# Recognition of HlyU by an antibody Fv

An arginine in a loop of HlyU, a transcriptional activator from Rhodobacterales, marked the site studied here. The starting antibody Fv met both its side chain and its backbone, and also lay against the neighbouring helices.

Target sequence: MSWLGKFFGGGKSERGDSAPAEAASVEHKGHRITPTPQAEGKTYRLAARIERDGKVHTLIRADTFTDPQEASQAAIAKARQVIDEQGASLYG

Starting design: VH: QVQLVQSGAEVKKPGASVKVSCKGSGYTFSRATIHWVRQAPGQRLEWIGEILAVISYTKYNQKFKGRVTLTVDISASTAYMELSSLRSEDTAVYYCARLLVTISGADALDIWGQGTLVTVSS VL: DVVMTQSPLSLPVTPGEPASISCRSSQSLLESYGQNFLNWYLQKPGQSPQLLIYGASNRASGVPDRFSGSGSGTDFTLKISRVEAEDVGVYYCMQGLGTPYTFGQGTKVEIK

In silico complex, binder last:
């Protein structure tokens, strides 16, 4: 993961091709963050999957973007904030 | 400990601008989404907009389009809301709030500043 | 804009008795993952709003269990099982599904 600034290409999920999820994931404090922006008409809703030790948390927010790259960047930023503030308790 | 401390009350004339500050403590501010909400006397809460500075993301209530600007000074851990072309109906308490905890659903604004009264009168 | 409508707008209560506040949205707040984008806030006299409930039914940290939220889609309810004097203030529902985010009119809860 030498390219920590590279995000999941969220807009590609709209085209029906498999997303490059592993290449777009980032690591933060032992958690893996995979942006999963959800196409909703002409916009993309902020969403991400956060994982550690086989536990999964689905982050979804009200935010929508016209650019799926922005949605993915925002998803990573908000996921890092959640991890920083909740740690392992985010998995229940 | 996370806190948001806002600048003090302001009295302005119609047509002027006001810039309210919101200083965060105890947390990395650049990754926080800061929301701005106002409350005119006797009225409901009204969402103004949000900013996430790390990705230059802003979103505004269209009601304020062209009159409001949200910015963040990351090095000072301070968010700003500037409202221009002030009118008497802009008299309100202005709040900043941030998302501390929301994992599902809408942004839950669980840390609020103390509010800044802006009075617009001739 | 999504219109949020609360009822009642004024709710005088006797301490120790239950209270119930309704919130209705002009559009469904239920998103595709099954979550409702509905939050409840309390604004005590002279204070900033404080979060009570997020996602329709989840209590925020430090909120007493006498507060509960329920509902889905367009119809939501906040209940206080036994009102205490410290619960007075104005209660707001807020939708966070689409911008601009919007609040209900508020329900003023006060001791009679």
């Amino acid at each position: 993961m030498s390219w920590l600034g590279k995000f999941f290409g969220g807009g590609k999920s709209e085209r029906g091709d498999s997303a490059p999820a592993e290449a777009a994931s980032v690591e933060h404090k032992g958690h893996r963050i995979t942006p999963t922006p959800q196409a909703e008409g002409k916009t993309y809703r902020l969403a991400a999957r956060i994982e550690r030790d086989g536990k999964v948390h689905t982050l979804i927010r009200a935010d929508t973007f016209t650019d799926p790259q922005e949605a993915s960047q925002a998803a990573i930023a908000k996921a890092r904030q959640v991890i920083d503030e909740q740690g392992a308790s985010l998995y229940g | 400990q996370v806190q948001l401390v806002q600048s003090g009350a302001e009295v302005k004339k119609p047509g002027a601008s006001v810039k309210v500050s919101c200083k965060g403590s105890g947390y990395t501010f650049s990754r926080a989404t800061i929301h701005w909400v106002r409350q005119a006397p006797g009225q409901r809460l009204e969402w103004i907009g949000e900013i996430l500075a790390v990705i230059s993301y802003t979103k505004y209530n269209q009601k304020f389009k062209g009159r409001v600007t949200l910015t963040v000074d990351i090095s000072a851990s301070t968010a700003y809301m500037e409202l221009s072309s002030l009118r008497s109906e802009d008299t309100a308490v202005y709040y900043c709030a941030r998302l501390l905890v929301t994992i599902s659903g809408a942004d839950a604004l669980d840390i609020w500043g103390q509010g800044t009264l802006v009075t617009v009168s001739s | 804009d999504v219109v949020m409508t609360q009822s009642p707008l004024s709710l005088p209560v006797t301490p120790g008795e239950p209270a119930s506040i309704s919130c209705r949205s002009s559009q469904s707040l239920l998103e595709s993952y099954g979550q409702n984008f509905l939050n409840w806030y309390l604004q005590k006299p002279g204070q900033s709003p404080q979060l009570l409930i997020y996602g329709a039914s989840n209590r925020a940290s430090g909120v007493p269990d006498r507060f509960s939220g329920s509902g889905s889609g367009t119809d939501f309810t906040l209940k206080i099982s036994r009102v205490e004097a410290e619960d007075v203030g104005v209660y707001y529902c807020m939708q966070g599904l689409g911008t601009p985010y919007t609040f209900g009119q508020g329900t003023k809860v006060e001791i009679k």

All structures and outcomes described here were computed, not measured. Numbering is sequential along each chain, and antibody residues carry the prefix VH or VL. Each mutant was compared with its parent, the best design up to that point.

## 1. VH Y57D/L100V

Predicted affinity decreased with VH Y57D/L100V. In CDR-H2, VH Tyr57 had rested against target Phe65, while VH Leu100 in CDR-H3 only grazed target Gln81 and Glu85. The mutant could not be placed reliably. A carboxylate probably made a poor neighbour for the phenyl ring, though either substitution could have been responsible.

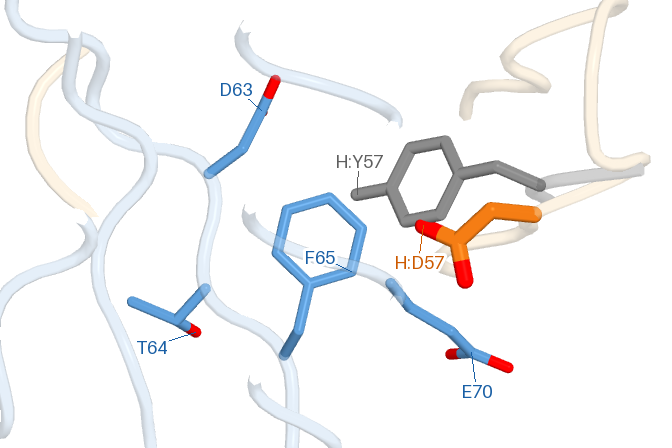
VH Y57D near target Asp63, Phe65 and Glu70, with the old side chain gray, the new one orange and target residues blue. Only one of the repeated predictions is pictured each time, with dashes for its possible hydrogen bonds; the description keeps to bonds found in a majority of the models.

## 2. VH S104L/A106W

VH S104L/A106W underperformed the parent in silico. Neither small CDR-H3 residue had made a lasting target contact, and no dependable complex emerged for the bulkier pair, so the contacts did not explain the loss.

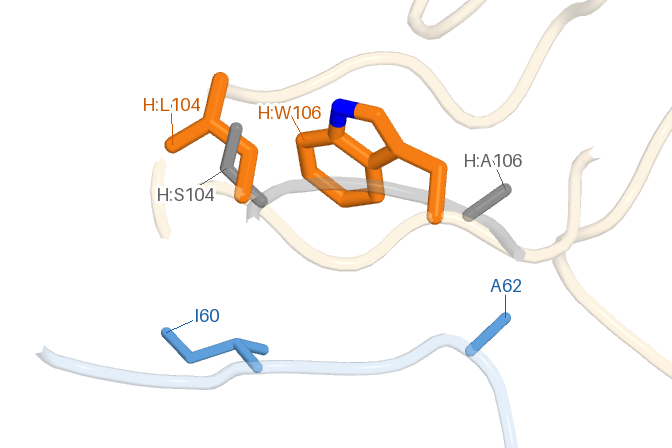
VH S104L/A106W beside target Ile60 and Ala62.

## 3. VH A106Y/VL Y33F

VH A106Y/VL Y33F left predicted affinity about level. VL Phe33 in CDR-L1 still lay against target Ile60, suggesting that the hydroxyl was dispensable, and VH Tyr106 brushed target Ile60 and Arg61. Target Lys78 traded its salt bridge with VH Asp107 for contact with VH Leu99, and VH Ile103 lost its packing against target Gln86. The parent was retained.

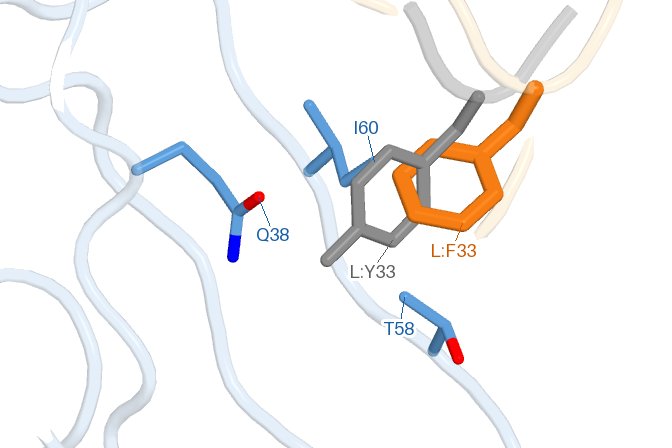
VL Y33F with target Gln38, Thr58 and Ile60.

## 4. VH A32F/L100P

VH A32F/L100P was expected to reduce affinity sharply. VH Ala32 in CDR-H1 and VH Leu100 had both skimmed target Gln81, and the mutant had no trustworthy placement. Proline restricts the backbone and may have distorted CDR-H3, but its effect was not separated from the phenylalanine's.

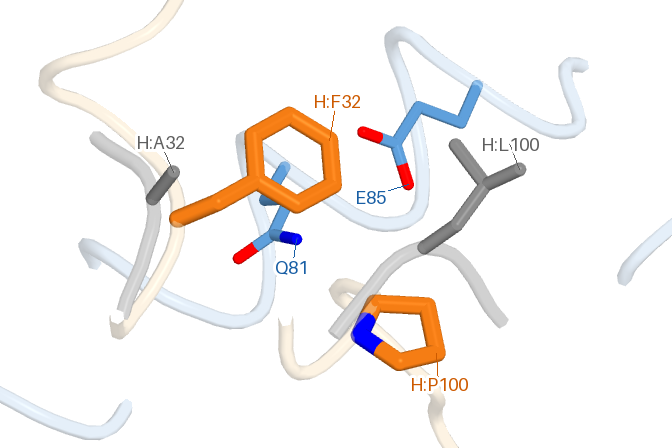
VH A32F/L100P laid onto the parent's pose, near target Gln81 and Glu85.

## 5. VH Y27D/VL E31V

VH Y27D/VL E31V performed much like the parent in silico and was not kept. These CDR-H1 and CDR-L1 positions made no stable target contact before or after, which may explain the tolerance. VL Tyr33 gained a hydrogen bond to the backbone of target Ile60, without evident benefit.

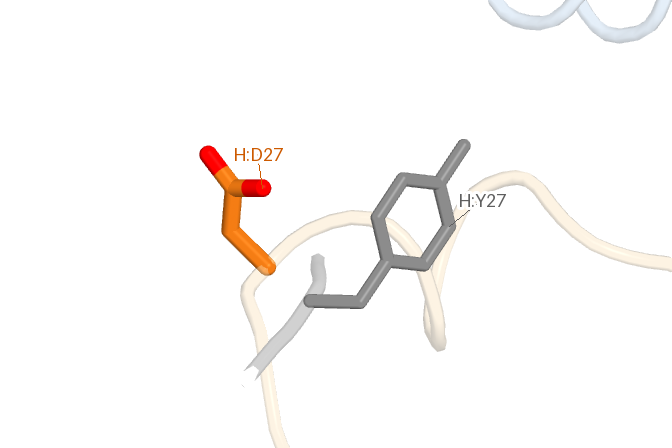
VH Y27D, with the parent laid onto the mutant's pose and no target residue close enough to draw.

## 6. VH Y57V/D107Y

Predicted affinity held steady with VH Y57V/D107Y, and the parent stayed. VH Val57 preserved the contact with target Phe65 and added Glu70. In CDR-H3, VH Tyr107 leaned on target Ala62, giving up the aspartate's salt bridges to Arg61 and Lys78 but removing a negative charge near target Asp63. These effects may have offset one another, although backbone hydrogen bonds also rearranged.

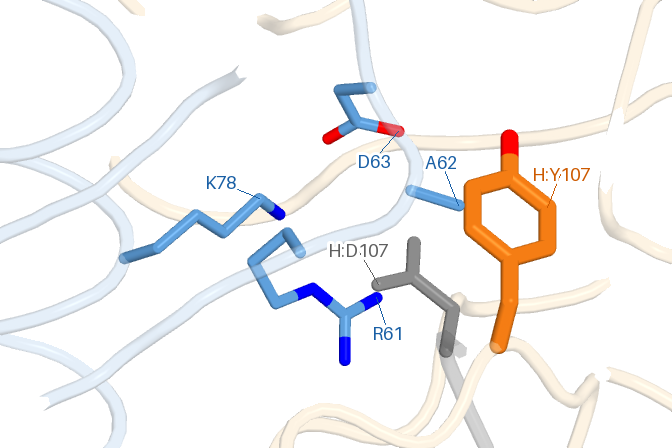
VH D107Y among target Arg61, Ala62, Asp63 and Lys78.

## 7. VH Y27N/VL Q35Y

VH Y27N/VL Q35Y lowered predicted affinity. Neither original residue, in CDR-H1 and CDR-L1 respectively, had engaged the target consistently. With the mutant's binding mode uncertain, the contacts offered no explanation.

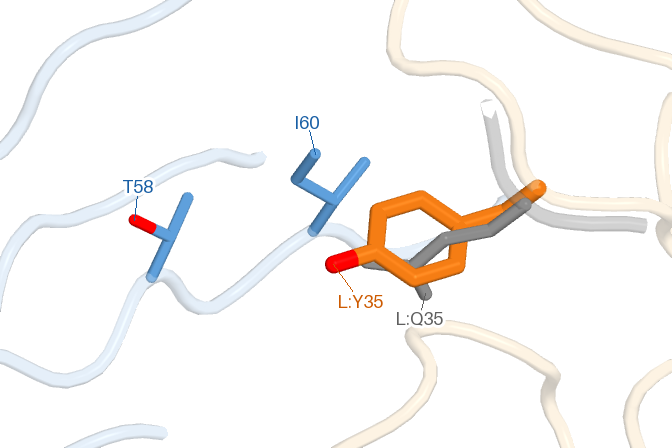
VL Q35Y near target Thr58 and Ile60.

## 8. VH L99F/D107A

The CDR-H3 mutant VH L99F/D107A underperformed in silico. The backbone of VH Leu99 had hydrogen-bonded to target Gln81, and VH Asp107 had paired with target Arg61 and Lys78. No reliable complex was obtained. Since mutant 6 had tolerated losing those salt bridges, the added ring or the space left by alanine may have mattered more than charge.

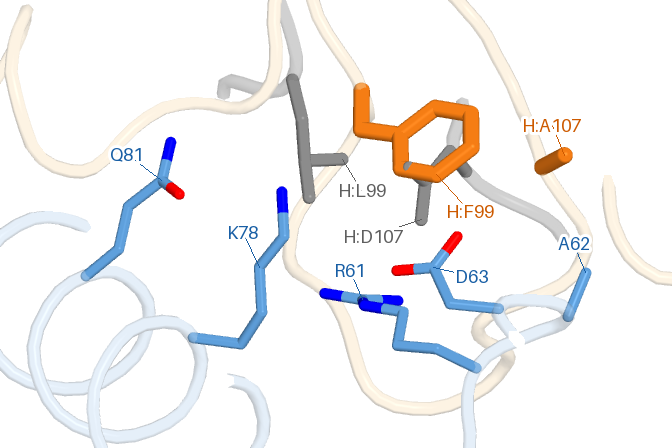
VH L99F/D107A with target Arg61, Asp63, Lys78 and Gln81.

## 9. VH L100P/VL L97P

VH L100P/VL L97P was expected to reduce affinity. Both leucines had made only glancing contact, VL Leu97 in CDR-L3 with target Ala62. The mutant found no settled position, perhaps because the prolines altered loop shape.

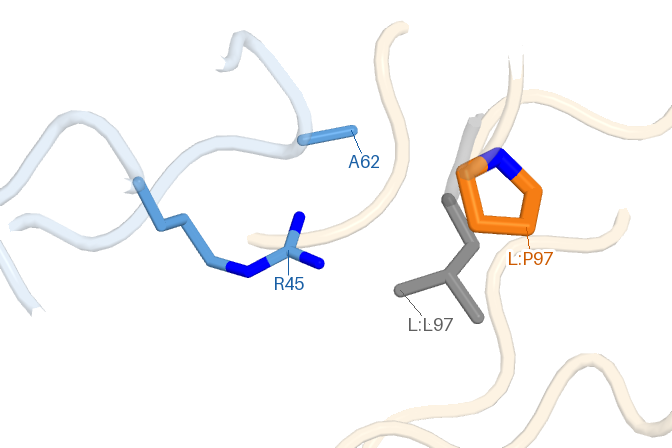
VL L97P near target Arg45 and Ala62.

## 10. VH L100D/VL F37Y

Predicted affinity fell with VH L100D/VL F37Y. VL Phe37 in CDR-L1 had lain against target Arg61 and Ala62, but the new contacts could not be assigned. Aspartate in place of VH Leu100 might have repelled target Glu85 or disturbed CDR-H3; the tyrosine's own effect remained unknown.

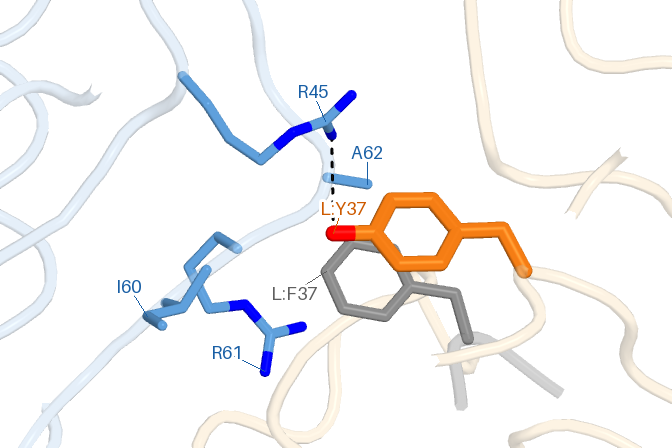
VL F37Y beside target Arg45, Ile60, Arg61 and Ala62.

## 11. VH L99Y/I103W

VH L99Y/I103W underperformed the parent in silico. VH Leu99 had bonded through its backbone to target Gln81, and VH Ile103 had nestled against target His57, Gln86 and Leu90. Two large aromatics may have crowded CDR-H3, though the modelled complex was too uncertain to show it.

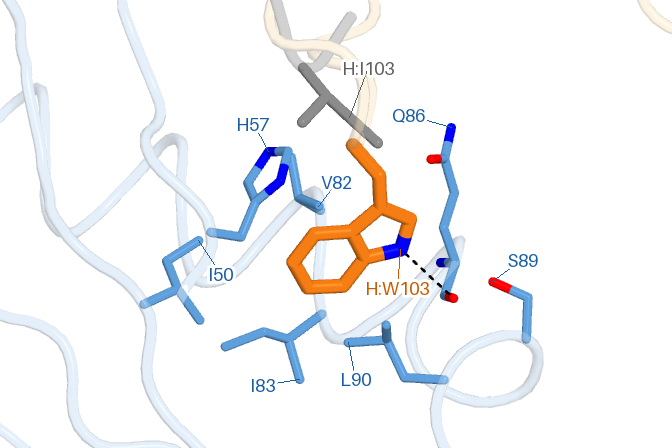
VH I103W among target His57, Val82, Gln86 and Leu90.

## 12. VH T33Y/L100P

With VH T33Y/L100P, predicted affinity decreased. VH Thr33 in CDR-H1 had lightly touched target Lys78 and Gln81, and the mutant's placement was unresolved. Another loss with proline at VH position 100 cast suspicion on that substitution without clearing the tyrosine.

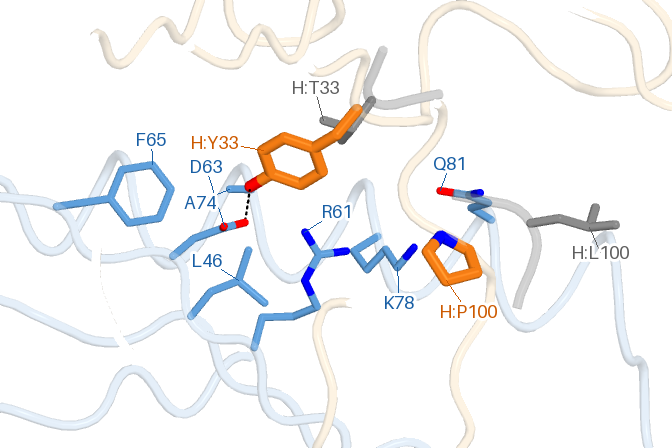
VH T33Y/L100P with target Arg61, Phe65, Lys78 and Gln81.

## 13. VL E31D/F37Y

VL E31D/F37Y increased predicted affinity greatly and became the parent. VL Tyr37 kept the ring contact with target Ala62 and added a hydrogen bond to its backbone. VL Asp31 just reached target Arg45, whereas the glutamate had lacked a regular partner, and the VH Val101 backbone gained a hydrogen bond to target Gln86. A hydroxyl plausibly suited the exposed loop backbone, and a carboxylate the arginine, but neither substitution was tested alone.

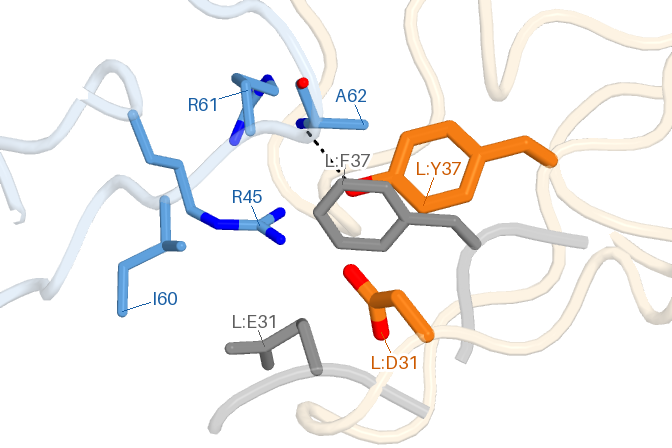
VL E31D/F37Y beside target Arg45, Ile60, Arg61 and Ala62.

## 14. VH R98K/V101E

VH R98K/V101E underperformed the new parent by a wide margin in silico. In CDR-H3, VH Arg98 had formed a salt bridge with target Glu85, and VH Val101 had fitted against target Lys78, Gln81 and Val82. No credible arrangement emerged. Lysine conserved the charge, so burying glutamate in the valine's place seemed the likelier cause.

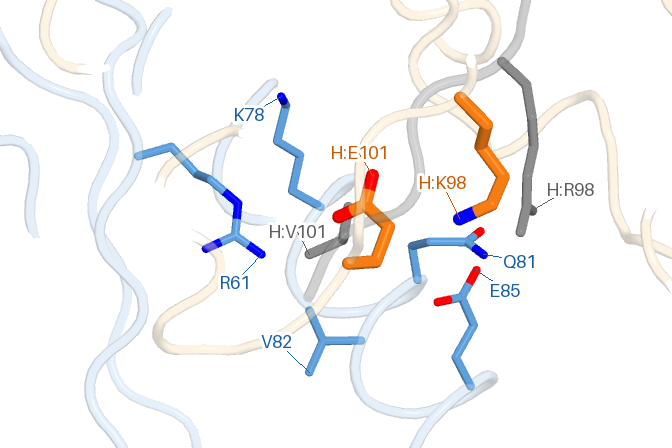
VH R98K/V101E near target Lys78, Gln81, Val82 and Glu85.

## 15. VH D107Y/VL Y37W

Predicted affinity dropped steeply with VH D107Y/VL Y37W. The mutant, which could not be positioned with confidence, lacked both the carboxylate that paired with target Arg61 and Lys78 and the hydroxyl that bonded to target Ala62. VH D107Y had been tolerated in mutant 6, pointing tentatively to the bulky tryptophan.

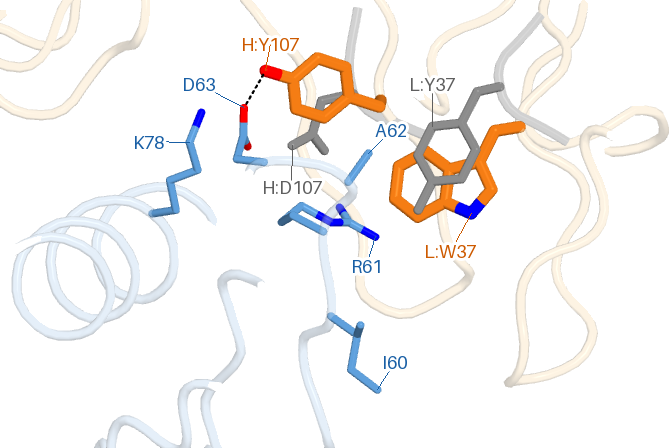
VH D107Y/VL Y37W with target Arg61, Ala62, Asp63 and Lys78.

## 16. VH T28K/A32F

VH T28K/A32F was expected to enhance affinity and was carried forward. Where alanine had only grazed target Gln81, VH Phe32 spread across Gln81 and Glu85. VH Lys28, like the threonine, scarcely reached target Asp84. Target Gln81 also gained contacts with VH Arg31 and Val101, while VH Leu52 left target Ala74 and Ala77 and VH Arg98 lost its salt bridge. Better coverage of the helix probably outweighed those losses, which would further implicate the proline in mutant 4.

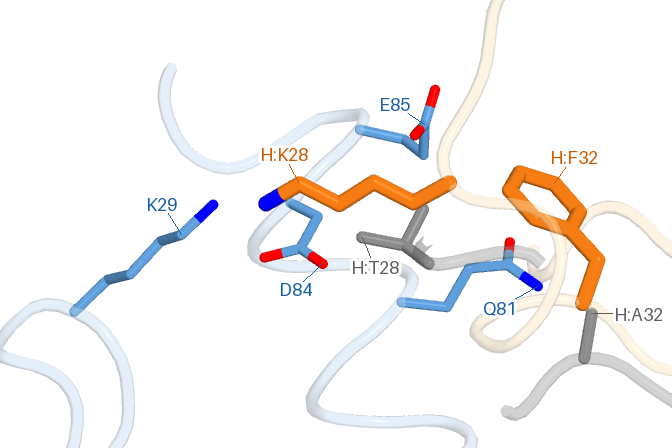
VH T28K/A32F near target Gln81, Asp84 and Glu85.

## 17. VH L99I/G105N

A large decrease in predicted affinity followed VH L99I/G105N. VH Leu99 and Gly105 had made backbone hydrogen bonds to target Gln81 and Arg61, respectively. The mutant's contacts were indeterminate, but adding a branch near the backbone or losing glycine's flexibility could have misaligned those bonds.

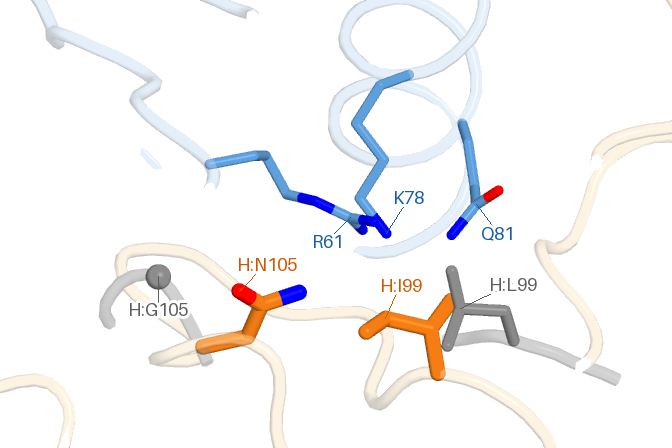
VH L99I/G105N with target Arg61, Lys78 and Gln81.

## 18. VH L100N/I103Y

VH L100N/I103Y markedly underperformed in silico. VH Leu100 had brushed target Gln81 and Gln86, while VH Ile103 sat against target Gln86, Ser89 and Leu90. No firm binding mode emerged. As in earlier mutants, replacing the leucine may have unsettled CDR-H3, or an aromatic may have overfilled the isoleucine's site.

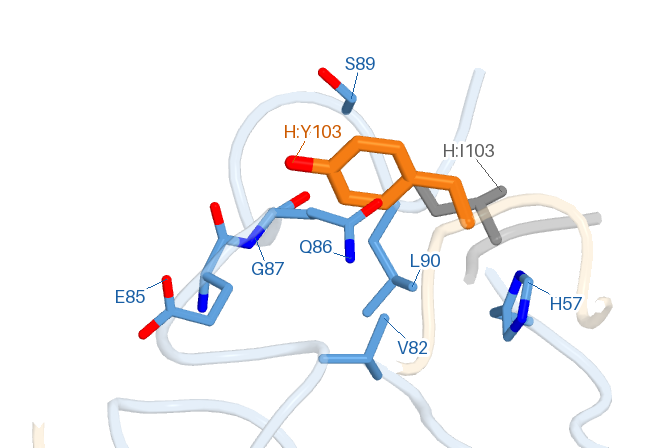
VH I103Y laid onto the parent's pose, near target His57, Gln86, Ser89 and Leu90.

## What HlyU wants from a binder

The best design was mutant 16, combining VH T28K/A32F with VL E31D/F37Y. It far outperformed the start in silico, and its interface was predicted with confidence.

Final design: VH: QVQLVQSGAEVKKPGASVKVSCKGSGYKFSRFTIHWVRQAPGQRLEWIGEILAVISYTKYNQKFKGRVTLTVDISASTAYMELSSLRSEDTAVYYCARLLVTISGADALDIWGQGTLVTVSS VL: DVVMTQSPLSLPVTPGEPASISCRSSQSLLDSYGQNYLNWYLQKPGQSPQLLIYGASNRASGVPDRFSGSGSGTDFTLKISRVEAEDVGVYYCMQGLGTPYTFGQGTKVEIK

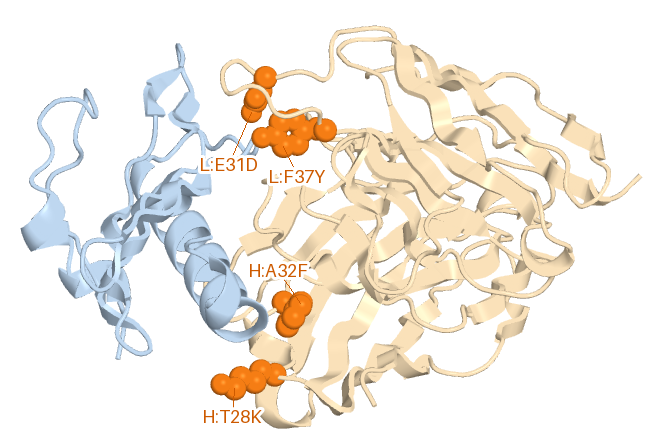
The final complex, with the target pale blue, the binder pale orange and side chains that differ from the start as orange spheres.

Around the target's Arg61 loop, the predictions favored VL Tyr37, hydrogen-bonded to the Ala62 backbone, together with VL Asp31, which formed a salt bridge with target Arg45 in the final model. The backbones of VH Thr102 and Gly105 held target Arg61, as did the VH Asp107 carboxylate, although the latter was replaceable in one pairing. Tyrosine or phenylalanine at VL position 33 suited target Ile60, and tyrosine or valine at VH position 57 suited target Phe65.

Along the helical surface from target Lys78 to Leu90, the predictions favored an aromatic at VH position 32, accompanied by VH Lys28, and compact aliphatic side chains at VH positions 101 and 103. They argued against replacing VH Leu99, Leu100 or Gly105, and against glutamate at VH position 101, aromatics at VH position 103, aspartate at VH position 57 and tryptophan at VL position 37. Because substitutions always came in pairs, each single-position preference remained an inference.